The starting design, a nanobody, sat against the strands of a carboxypeptidase regulatory-like domain-containing protein from Pseudomonadota. Every structure and binding outcome here was computed, not measured.

Target: MNTTAHLLLAAALLTAPAAFAHGPAFDCYLEGAGGVKCEAGFTDGSSAAGRTIQVRDSRGKVLLEGPVAADGSYRFQAPSGDYAVTFLGGDGHDATLQSFDITQ

Starting nanobody: EVQLLESGGGEVQPGGSLRLSCAASGSISSNSWMSWYRQAPGKQREWVSTISSRGATHYAESVKGRFTISRDNAKNTLYLQMSSLRAEDTAVYYCARYNEFYGLGEEDADYWGQGTLVTVKP

The predicted pose of the binder on its target:
Amino acid sequence: MNTTAHLLLAAALLTAPAAFAHGPAFDCYLEGAGGVKCEAGFTDGSSAAGRTIQVRDSRGKVLLEGPVAADGSYRFQAPSGDYAVTFLGGDGHDATLQSFDITQ
Amino acid sequence: EVQLLESGGGEVQPGGSLRLSCAASGSISSNSWMSWYRQAPGKQREWVSTISSRGATHYAESVKGRFTISRDNAKNTLYLQMSSLRAEDTAVYYCARYNEFYGLGEEDADYWGQGTLVTVKP
């Protein structure tokens, strides 16, 4: 019988929310020749540079990922089949687009 | 030189609707992102909604489900359809336009309109 009482660390980090809720701003569109350009930012003016964008297939497998560039963009070649593009903004500011909503 | 002019403000009863417009004059890129802000008396200006160059929409939680942002790129015009208006929606509403999409905060806007007043009466 192995009973181990683990220390319950109830560190509730109750940070006051910012005076206003701020959100992600995210969109992607087709650039021709199979290219996709995504644009990412935050509505409080903070930069999205270095945040991760993931491209996943219909089963959820990550096919591509990389950082938002300094100019707020991320470019990739559209994979075959259905896919989803997720901006990982952090702190509940994630956004996802399905490939059927990514148009010219 | 770009100028932005808001219109469509006015007085409305609680629960009512208004449609705001923001017309741009001069040369304007169809690739710009645009936003609505509002400022109630004695309060800081606050973000309301943002629309991408392609029409992807983003809303402050306080207006989600009640306000709809849209744009007509052929007319260089931004819209805000407001419904289910409440007393706390009383403010001067401003449109803003960004040349670049990677800084979409209040301080990053390249052009501002002069504002249109919305008053929700008791």

With each chain numbered sequentially, the binder's Trp33 in CDR1 lay on target Ala25, Phe26 and Asp27 and hydrogen-bonded to Glu39. CDR2 ran along target Pro24 to Tyr29, CDR3 reached toward target Asp71, and framework Trp47 rested on target Thr43. All mutations were in the binder.

## Variant 1: positions 56 and 104

The first variant had phenylalanine in place of Ala56, which lay against target Asp27, and serine in place of Leu104, which grazed target Ala25, Phe42, Thr43 and Gly45. It ranked far worse than the start and had no reliable pose. Added bulk in CDR2 or lost hydrophobicity in CDR3 could explain this.

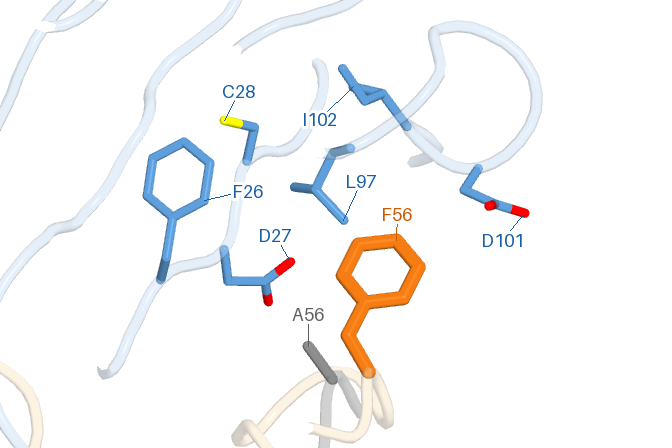
Phenylalanine (orange) in place of Ala56 (gray), with target Asp27, Leu97 and Asp101 (blue). The close-ups each come from a single predicted structure, whose polar contacts are dashed; the text follows the consensus of the predictions, so the two can differ.

## Variant 2: positions 58, 101 and 104

Phenylalanine went in place of both Leu104 and His58, which hydrogen-bonded to the target backbone at Pro24 and Phe26. Tyrosine replaced Phe101, which packed around target Glu39 and Gly72. Predicted binding was greatly reduced. Without a dependable pose, no single mutation could be blamed.

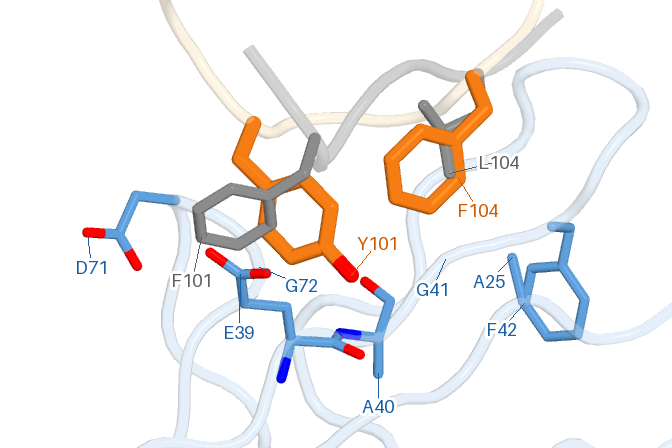
Tyrosine in place of Phe101 and phenylalanine in place of Leu104, with target Glu39, Phe42 and Gly72.

## Variant 3: position 102

This variant had threonine in place of Tyr102, a CDR3 residue resting on target Asp71. It ranked better and became the running best. Threonine only brushed Asp71, binder Phe101 traded target Lys37 for Ala40, and binder His58 lost its Pro24 bond and Phe26 packing. The contacts do not readily explain the gain, though a smaller residue may have let CDR3 settle.

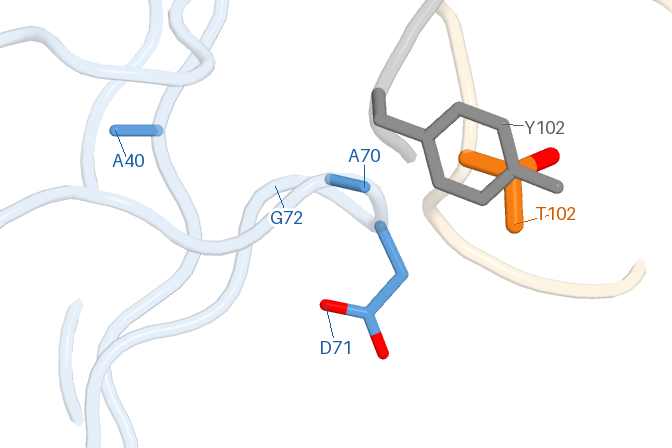
Threonine in place of Tyr102, with target Ala40 and Asp71.

## Variant 4: positions 52 and 54

CDR2 received aspartate in place of Ser52, a hydrogen-bond partner of target Asp27, and proline in place of Arg54, which lay on target Tyr29. Predicted affinity decreased sharply, leaving no trustworthy pose. The aspartate may have repelled Asp27, and proline may have distorted the loop.

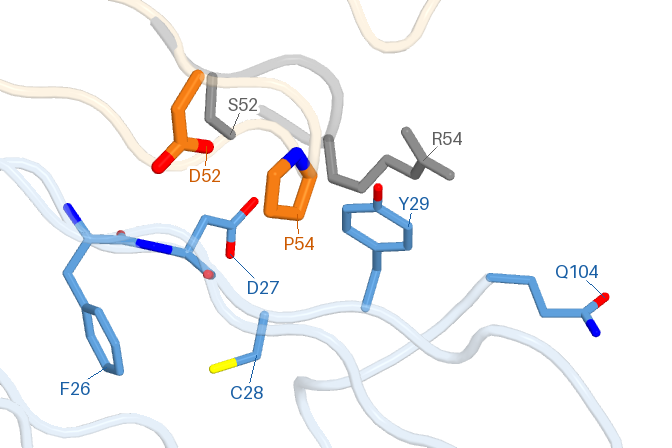
Aspartate in place of Ser52 and proline in place of Arg54, overlaid on the earlier pose, with target Asp27 and Tyr29.

## Variant 5: positions 54, 58 and 102

Tyrosine in place of Arg54, methionine in place of His58 and arginine in place of Thr102 changed residues touching target Tyr29, Phe26 and Asp71, respectively. The variant ranked far worse and could not be placed reliably. Methionine cannot reproduce histidine's hydrogen bond, but either other mutation could have been responsible.

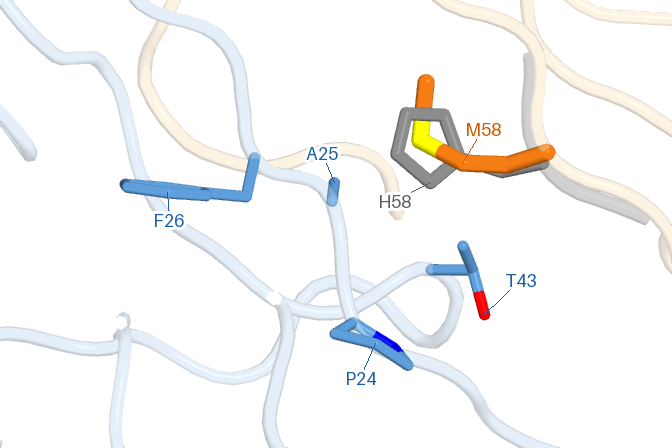
Methionine in place of His58, with target Pro24, Ala25 and Phe26.

## Variant 6: positions 31, 54 and 108

Beside target Tyr29, glutamine went in place of Asn31 and alanine in place of Arg54. Serine replaced Asp108, which skimmed target Gly45. The modelled interaction got much weaker, and the pose was uncertain. Losing arginine's long side chain from the tyrosine ring is one plausible cause.

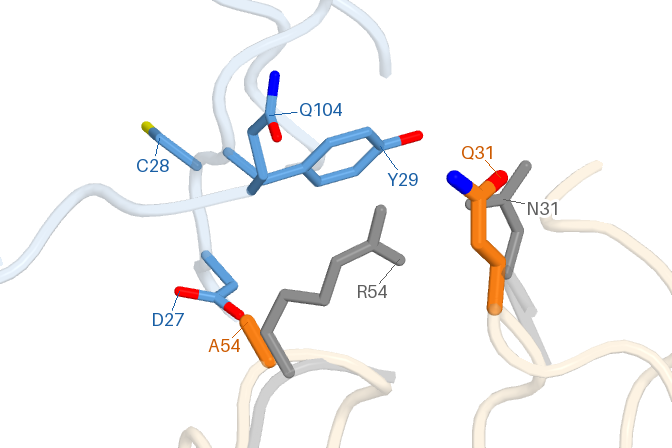
Alanine in place of Arg54 and glutamine in place of Asn31, overlaid on the earlier pose, with target Tyr29.

## Variant 7: positions 31, 55 and 105

Valine in place of Asn31, lysine in place of Gly55 and tyrosine in place of Gly105 altered light contacts with target Tyr29, Asp27 and the Asp44–Gly45 loop, respectively. Predicted binding fell steeply, with no convincing pose. Either glycine may have allowed a backbone shape or close approach that larger residues hinder.

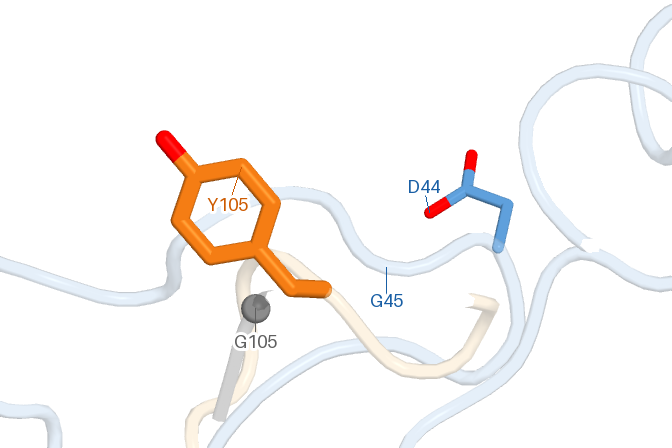
Tyrosine in place of Gly105, with target Asp44 and Gly45.

## Variant 8: positions 52, 58 and 105

Glycine went in place of Ser52 and proline in place of His58, the hydrogen-bond partners of target Asp27 and Phe26. Phenylalanine replaced Gly105, beside target Asp44. This ranked far worse and gave no credible pose. Neither CDR2 replacement could supply the original side-chain bond, which may have contributed.

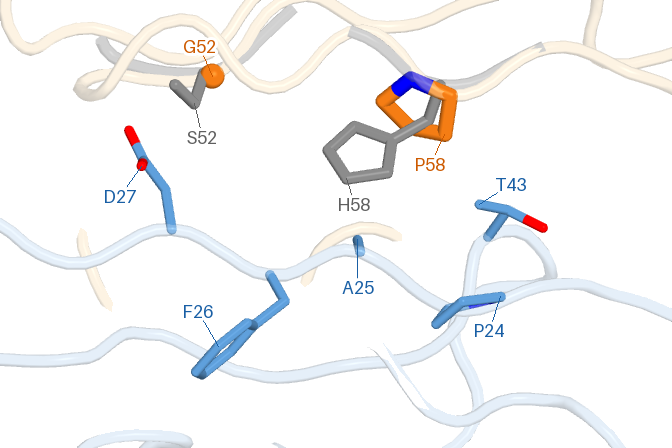
Proline in place of His58 and glycine in place of Ser52, overlaid on the earlier pose, with target Phe26 and Asp27.

## Variant 9: positions 55 and 104

Aspartate stood in place of Gly55, next to target Asp27, and histidine in place of Leu104, near target Ala25 and Phe42. Predicted affinity decreased greatly, and the placement was unresolved. Charge repulsion and added polarity beside a hydrophobic patch are both possible reasons.

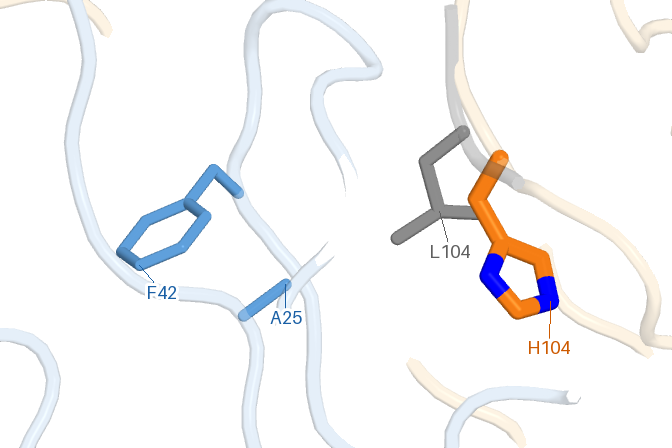
Histidine in place of Leu104, overlaid on the earlier pose, with target Ala25 and Phe42.

## Variant 10: positions 53, 54 and 104

Here glycine went in place of Ser53, which grazed target Glu39, lysine in place of Arg54 on target Tyr29, and aspartate in place of Leu104 near target Phe42. The variant ranked worse. The pose shifted: binder Lys54 left Tyr29, binder Trp33 lost its Glu39 bond, and the framework made new contacts with target Ala19, Phe20 and Thr43. These apparently did not compensate.

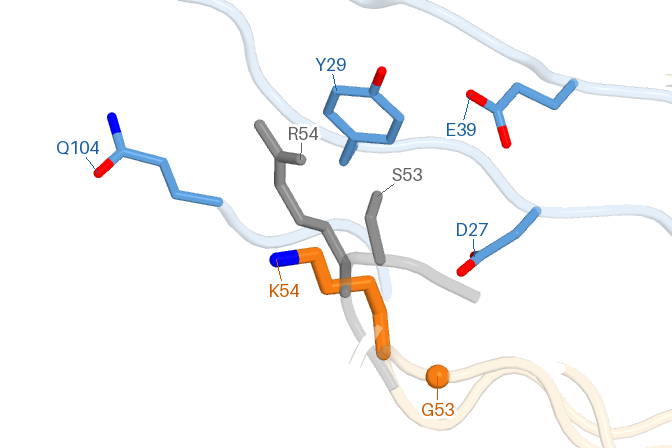
Lysine in place of Arg54 and glycine in place of Ser53, with target Asp27, Tyr29 and Glu39.

## Variant 11: positions 28 and 99

Threonine in place of Ile28 and glutamate in place of Asn99 changed two residues with no steady target contact. Predicted binding improved, and both joined Thr102 in the running best. Neither new residue engaged the target, so the contacts offer no explanation.

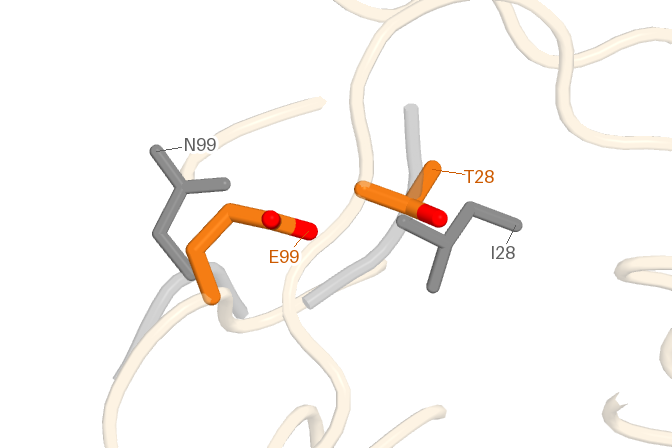
Threonine in place of Ile28 and glutamate in place of Asn99, with no target residue close enough to draw.

## Variant 12: position 54

The only mutation was leucine in place of Arg54, the residue on target Tyr29. The modelled interaction became far weaker, and no reliable pose emerged. Hydrophobicity alone seems insufficient here. Arginine's reach and positive charge probably suit an aromatic ring with an acidic neighbour.

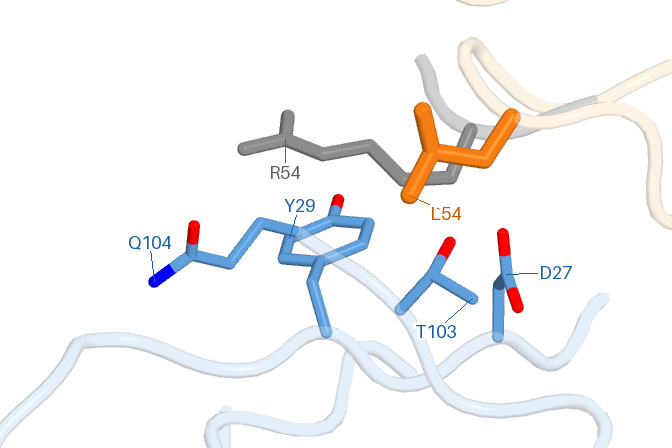
Leucine in place of Arg54, with target Asp27 and Tyr29.

## Variant 13: positions 55, 101 and 108

Tryptophan went in place of Phe101, which lay on target Glu39, Ala40 and Gly72. Threonine replaced both Gly55 and Asp108, which brushed target Asp27 and Gly45. The result ranked far worse. Yet tryptophan added hydrogen bonds to the target backbone at Ala40 and Gly72, and binder Arg54 reached target Gln104, while Thr108 lost contact. The contacts do not explain so large a drop; loop strain might.

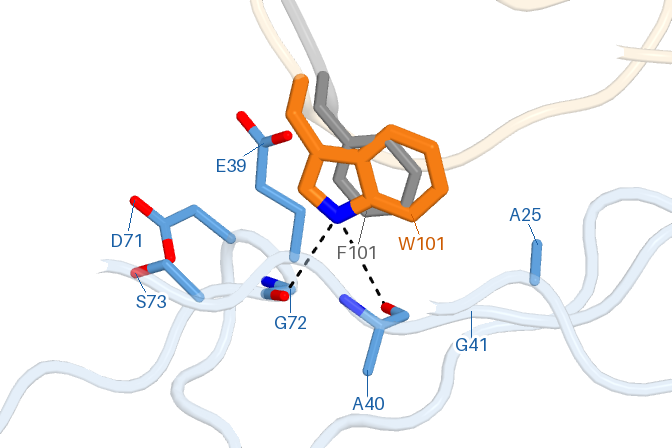
Tryptophan in place of Phe101, with target Glu39, Ala40 and Gly72.

## Variant 14: position 58

This variant had isoleucine in place of His58, which touched target Ala25 and bonded to the Phe26 backbone. Predicted binding was essentially unchanged, and the running best kept histidine. Isoleucine lay against target Ala25 and Thr43, so packing may have offset the missing bond.

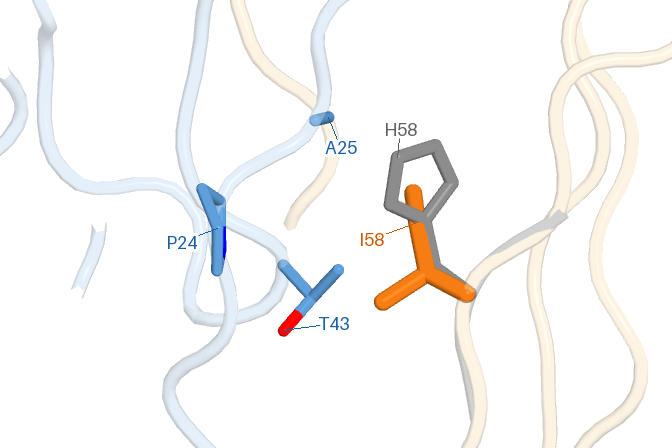
Isoleucine in place of His58, with the old binder overlaid on the new pose beside target Ala25 and Thr43.

## Variant 15: positions 56, 102 and 108

Arginine went in place of Ala56, on target Asp27. Glycine in place of Thr102 and asparagine in place of Asp108 changed light contacts with target Asp71 and Gly45. Predicted affinity increased, and all three entered the running best.

Arg56 formed a salt bridge with target Asp27, lay against Leu97 and hydrogen-bonded to the Asp101 backbone. Asn108 bonded to the backbone of target Gly45, Gly102 still grazed Asp71, and binder Trp33 added packing on target Glu39. The charge pairing is an attractive explanation, but no variant isolated it.

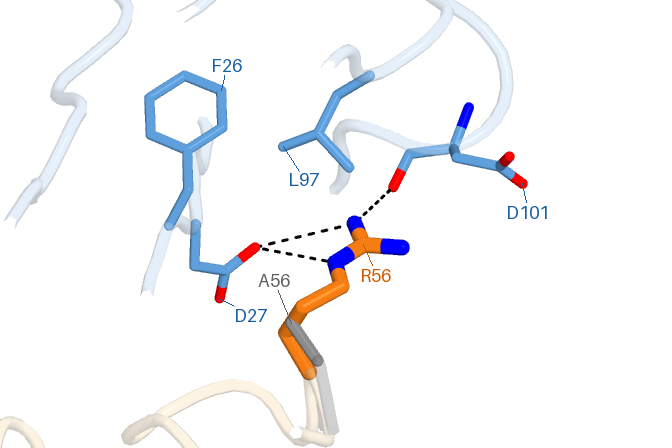
Arginine in place of Ala56, with target Asp27, Leu97 and Asp101.

## Variant 16: position 104

Phenylalanine alone went in place of Leu104, which lightly touched target Ala25, Phe42 and Gly45. It ranked far worse. The new residue packed against target Ala25 and Gly41 and made a backbone-to-backbone hydrogen bond with Phe42, but binder Phe101 lost target Ala40. The ring may have pushed CDR3 out of a better arrangement.

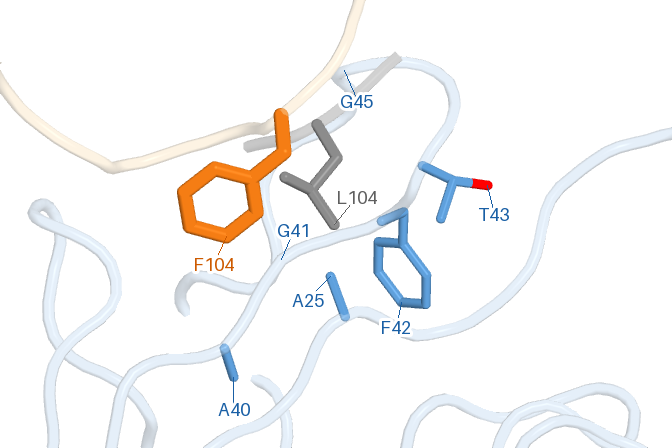
Phenylalanine in place of Leu104, with target Ala25, Gly41 and Phe42.

## The overall best

Variant 15 was the best design and ranked far better than the start. It carried Thr28, Arg56, Glu99, Gly102 and Asn108.

Final nanobody: EVQLLESGGGEVQPGGSLRLSCAASGSTSSNSWMSWYRQAPGKQREWVSTISSRGRTHYAESVKGRFTISRDNAKNTLYLQMSSLRAEDTAVYYCARYEEFGGLGEENADYWGQGTLVTVKP

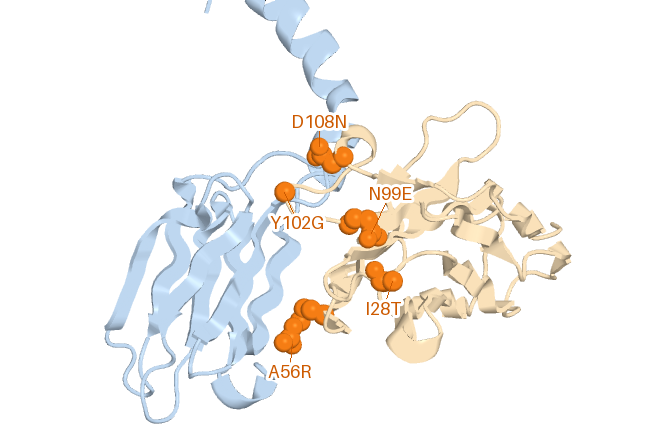
The final complex, with the target pale blue, the binder pale orange and side chains that differ from the start as orange spheres.

## What this target wants

The predictions favor a binder that surrounds target Asp27 with aromatic Trp33, a small hydrogen-bonding residue at 52 and a long cation at 56, while Arg54 covers target Tyr29. Binder Trp47 and Phe101 supply further aromatic packing, although neither Trp33 nor Trp47 was varied. Position 58 accepts histidine or isoleucine. In CDR3, the favored combination is a small residue at 102, leucine at 104 and a neutral amide at 108.

The clearest things to avoid are leucine at 54 and phenylalanine at 104, each tested alone. Combined mutations argue more tentatively against acids near target Asp27, polar residues at binder position 104, and replacing Gly55 or Gly105. Extra contacts alone did not ensure better predicted binding.